# Mutating a nanobody against an SRPBCC family protein

How does a binder grip a site where bulky aromatic and aliphatic side chains lie among charged groups and loop backbone? This is the problem posed by the target, an SRPBCC family protein from the Terrabacteria group. Covering its oily surfaces displaces water, but any polar group buried along the way needs a new partner.

Target sequence: MSDSKKPTWSASGVVDAPPKEVWKALVRFLEQSGLGKVTVDEAERRVSLQGEWWYRGEHIVKDHNGGSLIQYRVYNIAPGTTRWMVPLFAPSKGKLREQFQDLLRTLGQTLRAGARYRPSKISSE

Starting nanobody: EVQLVESGGGVVQPGRSLRLSCAASGFNILFVIMSWVRQAPGKGLEWIGDIPGNGITNYNPSLKSLVTISRDDSTNTLYLQMNSLRAEDTAIYYCAKSKYSKPTDIELWGKGTLVTVSS

Structure prediction before any mutation:
């Protein structure tokens, strides 16, 4: 059952390459990472990577001024009885930012395109 | 293909140091609680310590001065540094993924690596 859940953290980035090329590279990178279960929604250009406890990272690729915008959202998917414990153990938001910036850098290098981090506004979470 | 593979065990002389490694695949260790556990011959399991995603390590008080747990997020690898090894540290050492509610309880075990401390 799908809820309208609020991510625990979000950010976006811009890659100066066509969305189809960015999408293909992103999906390939996540599938080859070996860091979790990858689920792909081709129609929405949404790819998620899910870990063994609480983590689900979701990327959506959109058109942006002739290039691409990648929206990244992190969700806490721990079972309801234990969801409250995750903030006590989870990595800092700075660490999540660092990992997303590394992903953008890799995509930019792979596609020989500019790539820039854009912090998103975080609602109270 | 979720798995944990320990390495770095072997025979070492008393008083020496040894670093064990644990390569994780199929999940990102940053987003779980990882731990080290050992079992000496004929003994029960002994929790050594853990490291959650926030990086704040927790140790068995009896071992705290002798061990250091660390990780390398870029290689998805967990480490156990052991110093001033004694014969009583002879054990099979396991890398593990802990339950979030009780870090001394293990959800996923590695295959173990044997450390023998002998003259």
């Amino acid at each position: 059952m799908s809820d309208s859940k609020k991510p625990t953290w979000s950010a976006s980035g811009v890659v100066d390459a066509p969305p189809k090329e960015v999408w293909k590279a992103l999906v390939r990178f996540l599938e080859q990472s070996g860091l979790g279960k990858v689920t792909v929604d081709e129609a929405e250009r949404r790819v998620s990577l899910q870990g063994e406890w609480w983590y689900r990272g979701e990327h959506i690729v959109k058109d942006h001024n002739g290039g691409s915008l990648i929206q990244y959202r992190v969700y806490n998917i721990a079972p309801g009885t234990t969801r409250w414990m995750v903030p006590l153990f989870a990595p800092s938001k700075g660490k999540l930012r660092e990992q997303f910036q590394d992903l953008l850098r890799t995509l930019g290098q792979t596609l020989r395109a500019g790539a820039r981090y854009r912090p998103s506004k975080i609602s109270s979470e | 293909e979720v798995q944990l593979v320990e390495s770095g065990g072997g025979v070492v002389q008393p008083g020496r140091s040894l670093r064990l490694s644990c390569a994780a695949s199929g999940f990102n260790i940053l987003f779980v609680i990882m731990s080290w556990v050992r079992q000496a011959p004929g003994k029960g399991l002994e929790w050594i310590g853990d490291i959650p995603g926030n990086g704040i390590t927790n140790y068995n008080p009896s071992l705290k001065s002798l061990v250091t747990i660390s990780r390398d997020d870029s290689t998805n690898t967990l480490y156990l540094q052991m110093n001033s090894l004694r014969a009583e540290d002879t054990a099979i050492y396991y890398c593990a993924k802990s339950k979030y509610s009780k870090p001394t309880d293990i959800e996923l075990w590695g295959k173990g690596t044997l450390v023998t401390v002998s003259s």

All structures and binding changes described here are computational predictions, not experimental observations. Residues are numbered sequentially along each chain, without an antibody numbering scheme.

The nanobody reaches the site mainly through its three binding loops, CDR1, CDR2 and CDR3. Each variant is built on the incumbent, the best design so far, and is compared with it.

## S101P

For predicted binding, is S101P an upgrade or a downgrade? A downgrade, so the starting design remains the incumbent.

Ser101 in CDR3 rests against target Met85. With proline there, the nanobody has no reliably modelled position on the target. Proline restricts the backbone, which may be awkward in this particular version of the loop.

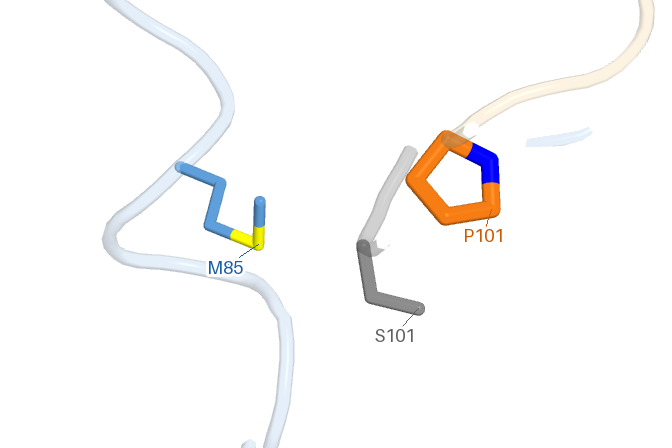
S101P beside target Met85, with the old side chain in gray, the new one in orange and the target in blue. These views use one predicted model apiece and draw its polar contacts as dashes; the discussion ignores those that don't recur across predictions.

## G55D

Consider G55D. Does it raise, lower or preserve predicted binding? It raises it, and this variant becomes the incumbent.

Neither glycine nor aspartate at this CDR2 position keeps a steady contact with the target. Elsewhere, binder Val32 gains contact with target Glu52. The benefit may come indirectly through loop shape, but the contacts do not settle the matter.

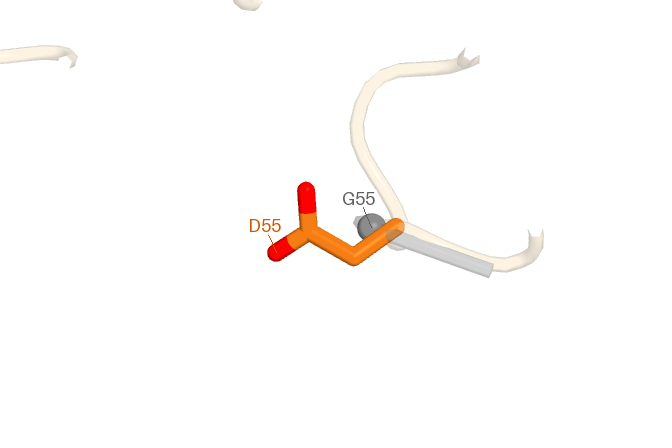
G55D, with no target residue close enough to be drawn.

## F31Y

Should F31Y be a priority when choosing binders to make? No, predicted binding falls sharply, and Phe31 stays.

This CDR1 residue nestles among target Trp54, Tyr55, Pro91 and Leu96, and its backbone hydrogen-bonds to Trp54. The tyrosine variant yields no trustworthy bound structure. Tyrosine adds only a hydroxyl, but a polar group may be costly in such hydrophobic surroundings.

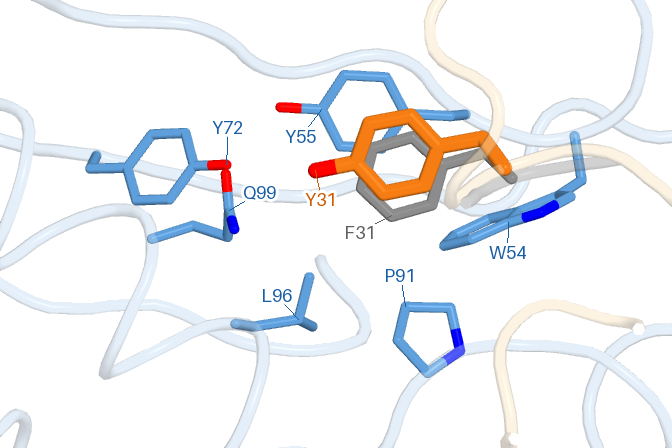
F31Y among target Trp54, Tyr55, Tyr72, Pro91, Leu96 and Gln99.

## N54L

If we introduce N54L, should we expect the binder to improve? No, expect a large decline. The incumbent stands.

Asn54 in CDR2 hydrogen-bonds to the backbone of target Leu88, and it both lies against target Phe89 and shares a backbone hydrogen bond with it. The leucine variant cannot be placed with confidence. Leucine is similar in size, but its side chain cannot hydrogen-bond, which may account for part of the loss.

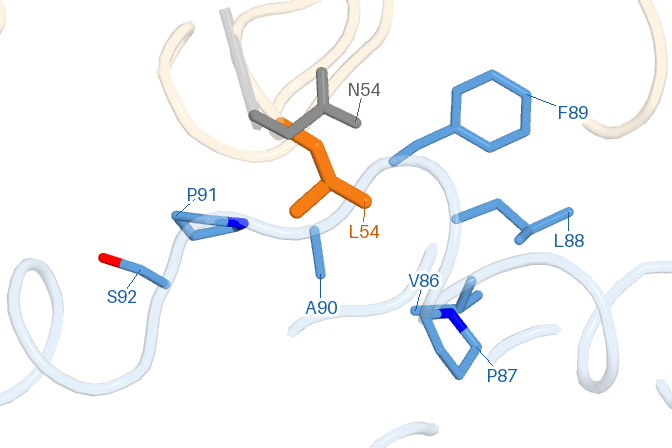
N54L laid onto the earlier design's pose, near target Leu88, Phe89 and Ala90.

## N28S/V32S

Does N28S/V32S leave binding intact? No, it is predicted to impair binding, and neither mutation is kept.

In CDR1, Ser28 preserves the backbone hydrogen bond and packing that Asn28 has with target Leu35. Ser32, however, loses valine's contact with target Glu52, and binder Phe27 and Lys97 also stop packing against that glutamate. This casts suspicion on V32S, although the pair does not isolate it.

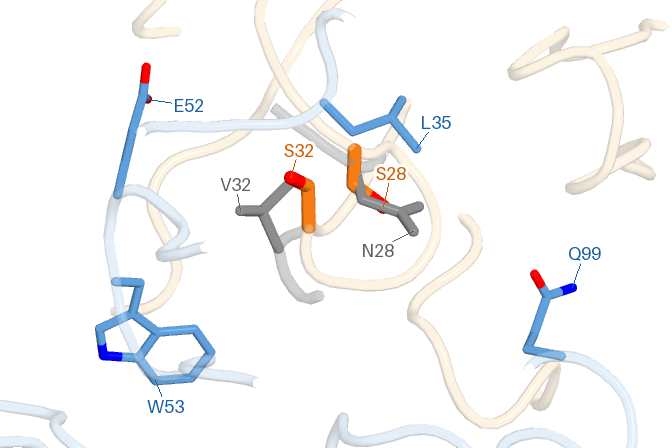
N28S/V32S with target Leu35, Glu52, Trp53 and Gln99.

## G26S

Is G26S an upgrade or a downgrade for modelled binding? A downgrade, so Gly26 stays.

Both residues make a backbone hydrogen bond from CDR1 to target Gly34. The difference appears at target Glu52, which gains a salt bridge with binder Lys97 but loses its packing with binder Phe27, Val32 and Lys97. Glycine's flexibility may let the loop settle in a way that serine does not.

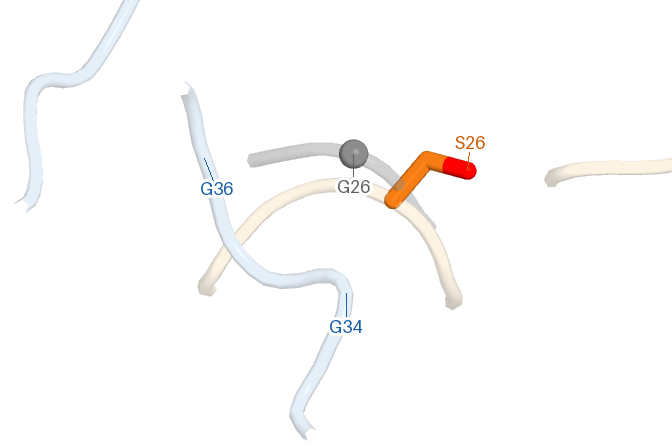
G26S beside target Gly34 and Gly36.

## G53N/Y100V

Consider G53N/Y100V. Does it raise, lower or preserve computed binding? It lowers it greatly, and the pair is dropped.

In the incumbent, Gly53 of CDR2 bonds backbone to backbone with target Phe89, while Tyr100 of CDR3 covers target Trp53, Thr82 and Met85. No dependable complex emerges for the variant. A side chain at position 53 might obstruct the close backbone approach, but either mutation could be responsible.

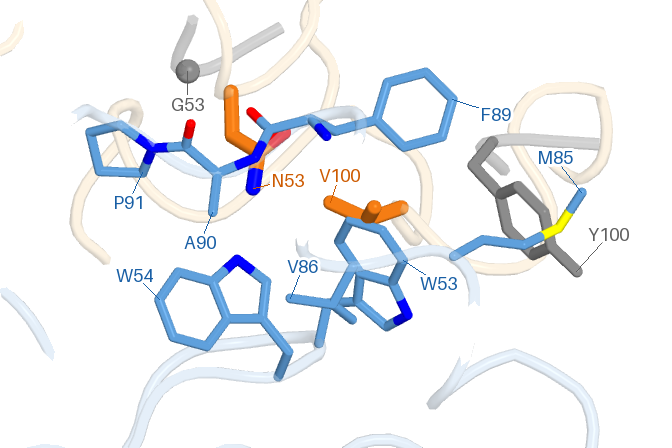
G53N/Y100V laid onto the earlier design's pose, near target Trp53, Trp54, Met85 and Phe89.

## Y100G/S101P

Does Y100G/S101P deserve priority among binders to make? Yes, predicted binding rises, and both mutations join the incumbent.

Binder Gly100 only grazes target Trp53, giving up the tyrosine's broad packing. In exchange, Pro101 lies against target Met85 and Phe89, whereas Ser101 has no steady contact in the outgoing incumbent. Binder Lys99 gains packing and a backbone hydrogen bond with target Trp53, and binder Lys97 forms a salt bridge with target Glu52.

S101P alone is unfavorable in the starting design, so a flexible neighbor may be what lets the proline fit. Binder Asp55 is also present now, which leaves that explanation unproven.

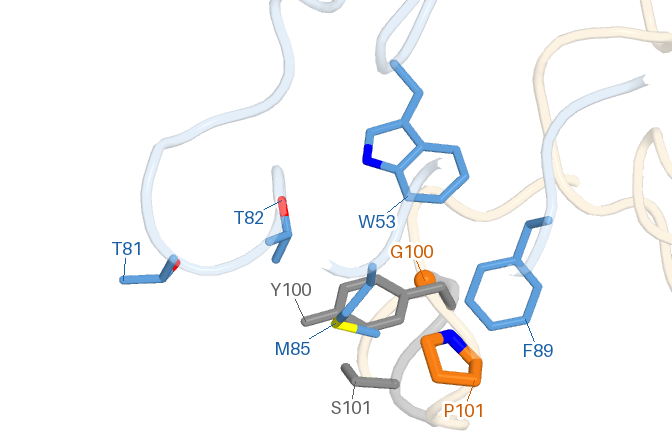
Y100G/S101P with target Trp53, Thr81, Thr82, Met85 and Phe89.

## F27Y/E107D

Should we expect F27Y/E107D to improve the binder? Yes, an improvement is predicted, and both mutations are carried forward.

Tyr27 in CDR1 lies against target Glu52 as phenylalanine does, and binder Val32 regains the contact with it that lapses in Y100G/S101P. In CDR3, Glu107 holds a negative charge near that same glutamate, while the shorter Asp107 makes no lasting target contact. Reduced repulsion is a plausible reason for the gain, though the two mutations are not tested apart.

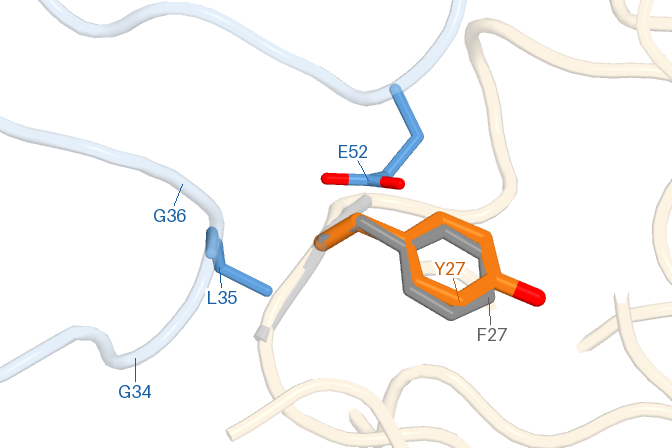
F27Y with target Gly34, Leu35, Gly36 and Glu52.

## N54Y

Does N54Y leave binding intact? No, predicted binding is severely impaired, and Asn54 stays.

The binder's asparagine hydrogen-bonds to the backbone at target Leu88 and Phe89, whereas the tyrosine variant finds no convincing placement. As with leucine, the likely trouble is replacing a compact polar residue that fits closely against the target's main chain.

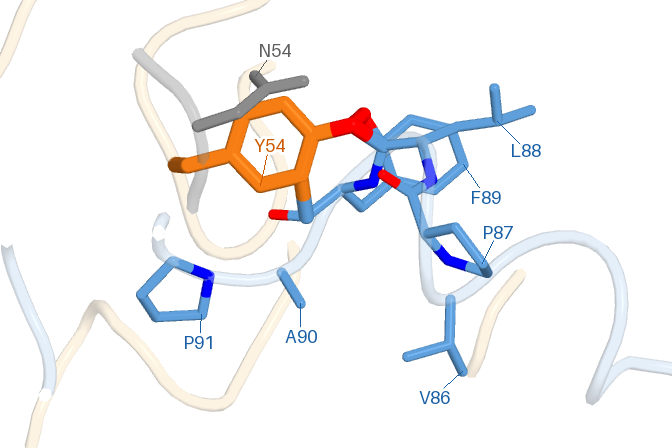
N54Y near target Pro87, Leu88, Phe89 and Ala90.

## N54Y/S98L

For predicted binding, is N54Y/S98L an upgrade or a downgrade? A large downgrade, which leaves the incumbent in place.

Here binder Tyr54 touches target Leu88 and Phe89 and bonds to the Leu88 backbone, but it lacks asparagine's backbone bond with Phe89. In CDR3, Leu98 loses serine's faint contact with target Trp53. Binder Lys99 stops packing on that tryptophan, while binder Pro101 reaches both it and target Thr82. Since N54Y alone is very unfavorable, S98L evidently fails to rescue it.

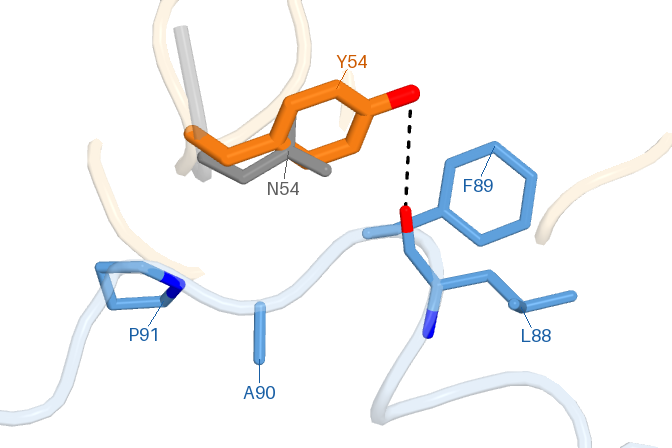
N54Y with target Leu88, Phe89, Ala90 and Pro91.

## N28D

Consider N28D. Does it raise, lower or preserve predicted binding? It roughly preserves it, so the incumbent keeps Asn28.

Binder Asp28 retains the backbone bond and packing with target Leu35. It adds a hydrogen bond to target Gln99, but binder Leu30 loses contact with that glutamine. The gain and loss may cancel.

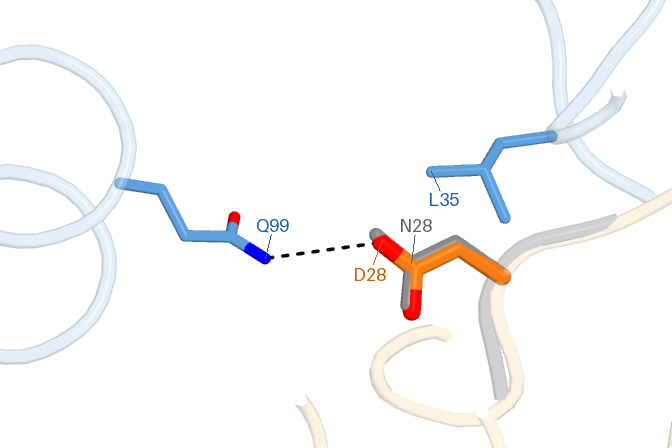
N28D beside target Leu35 and Gln99.

## L30T

Should L30T be prioritized for making? No, computed binding falls steeply, and Leu30 stays.

This CDR1 leucine packs against target Pro91 and the helix residues Lys95 and Gln99. With threonine, the bound arrangement is uncertain. A shorter, more polar side chain probably cannot cover the same surface.

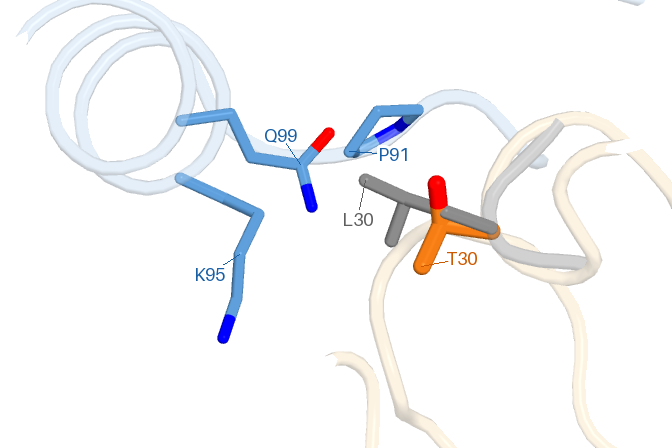
L30T laid onto the earlier design's pose, with target Pro91, Lys95 and Gln99.

## G53F/N54G

If we introduce G53F/N54G, should we expect an improvement? No, expect a major decline. Neither mutation is adopted.

Binder Gly53 and Asn54 together supply CDR2's hydrogen bonds to target Leu88 and Phe89, and the variant has no reliable docked structure. It adds a ring where there is no side chain and removes a hydrogen-bonding amide next door. Either change could upset the pairing.

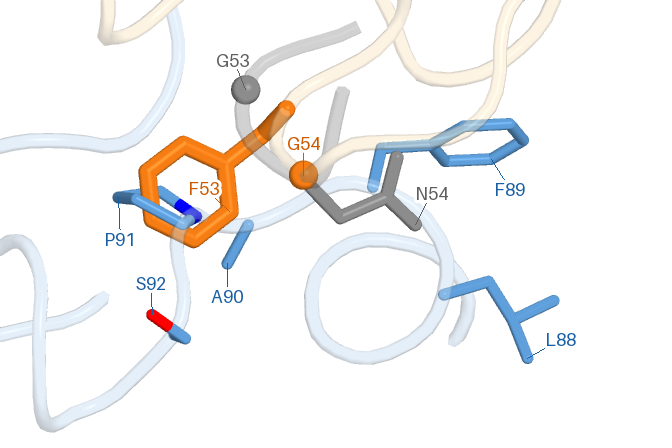
G53F/N54G laid onto the earlier design's pose, near target Leu88, Phe89 and Pro91.

## F31L

Does binding survive F31L intact? No, it is predicted to weaken, and the incumbent keeps Phe31.

Binder Leu31 maintains the backbone bond to target Trp54 and the packing with Trp54, Tyr55 and Pro91, but it no longer reaches target Leu96. Binder Val32 also loses target Glu52. Hydrophobic character alone seems insufficient here without the ring's reach and shape.

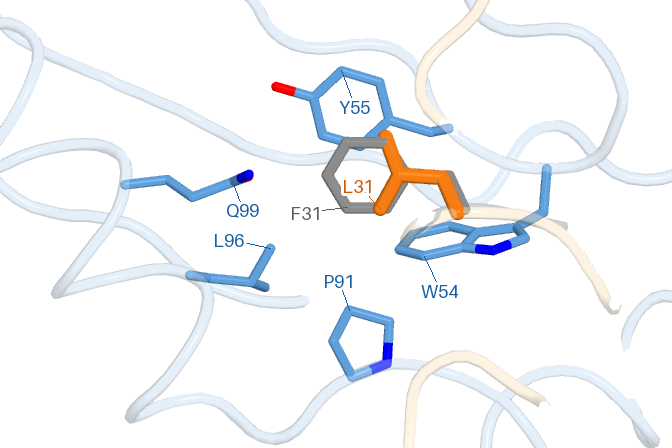
F31L among target Trp54, Tyr55, Pro91, Leu96 and Gln99.

## N28T

Is N28T an upgrade or a downgrade? Neither; it is predicted to be a sideways move, and it is not carried forward.

Binder Thr28 keeps the backbone bond with target Leu35 and trades asparagine's packing for another hydrogen bond to that residue's backbone. Framework Asp73 gains packing with target Lys95. Together with N28D, this suggests that position 28 works largely through its main chain.

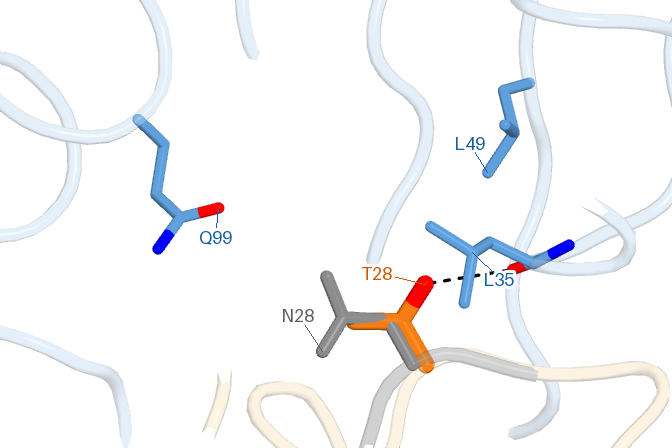
N28T with target Leu35, Leu49 and Gln99.

## I33V/G53M

Consider I33V/G53M. Does it raise, lower or preserve modelled binding? It lowers it sharply, and the incumbent stands.

In CDR1, the shorter Val33 loses isoleucine's contacts with target Trp53 and Phe89. Binder Met53 spreads over target Trp53, Trp54, Phe89, Ala90 and Pro91, but glycine's backbone bond to Phe89 is gone. Binder Val32 also loses target Glu52. The added packing apparently cannot repay these losses, though each mutation's share is unknown.

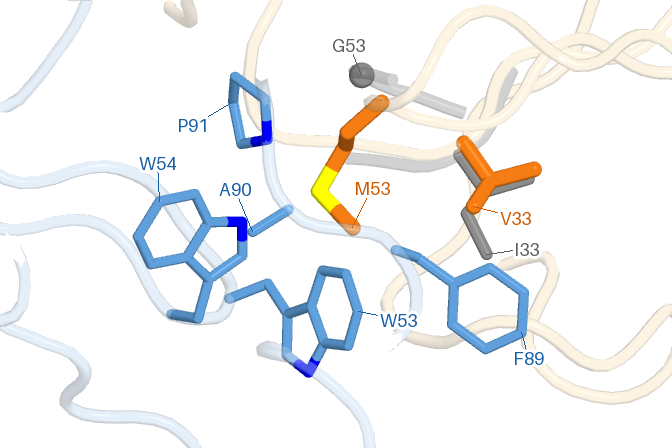
I33V/G53M with target Trp53, Trp54, Phe89, Ala90 and Pro91.

## F31Y/G100I

Is F31Y/G100I worth prioritizing? No, predicted binding drops a long way, and the pair is set aside.

Binder Tyr31 shows the same contacts as phenylalanine. Ile100 exchanges glycine's light touch on target Trp53 for packing with target Thr82 and Met85, while binder Ile33 loses target Trp53. These contacts do not explain so large a fall. F31Y is also very unfavorable alone, so a poorly accommodated hydroxyl remains a reasonable suspect.

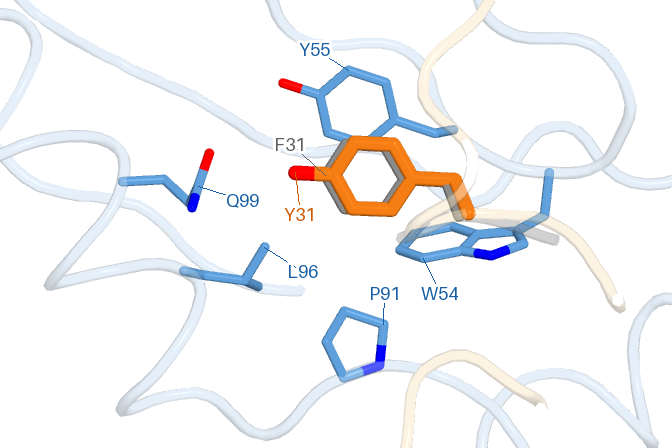
F31Y with target Trp54, Tyr55, Pro91, Leu96 and Gln99.

## The resulting design and its interface

The best design overall carries F27Y/G55D/Y100G/S101P/E107D. It is predicted to bind far better than the starting nanobody, and its interface is modelled with confidence.

Final sequence: EVQLVESGGGVVQPGRSLRLSCAASGYNILFVIMSWVRQAPGKGLEWIGDIPGNDITNYNPSLKSLVTISRDDSTNTLYLQMNSLRAEDTAIYYCAKSKGPKPTDIDLWGKGTLVTVSS

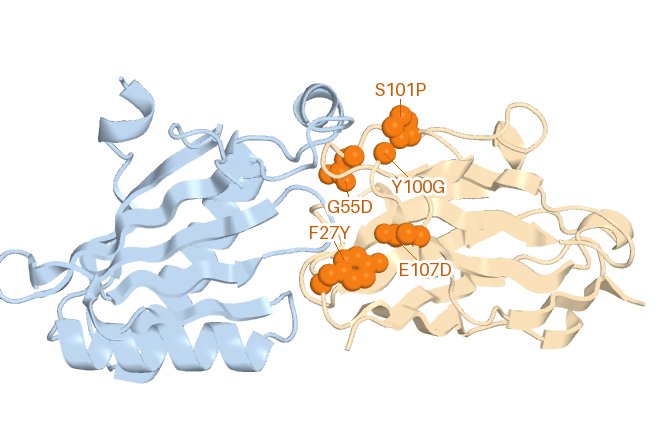
The whole final complex, with the target in pale blue, the binder in pale orange and the side chains that differ from the start as orange spheres.

What does this target want from a binder? In CDR1, the predictions favor well-fitted hydrophobic side chains: Leu30 against target Pro91, Lys95 and Gln99, Phe31 among target Trp54, Tyr55, Pro91 and Leu96, and Ile33 on target Trp53 and Phe89. Binder Gly26 and Asn28 pair with the backbone at target Gly34 and Leu35, and position 28 also accepts aspartate or threonine.

In CDR2, they favor Gly53 and Asn54 for close hydrogen bonding to the backbone at target Leu88 and Phe89, followed by Asp55. In CDR3, they favor Gly100 and Pro101 together, with the proline on target Met85 and Phe89. Around target Glu52, the preferred binder offers packing from Tyr27 and Val32, a positive charge from Lys97 and the shorter acid at position 107. Framework Asp73 adds a salt bridge to target Lys95.

The predictions argue against tyrosine or leucine at binder position 31, threonine at 30, serine at 26, and leucine or tyrosine at 54. A side chain at binder position 53 also looks best avoided, although that evidence comes only from paired mutations.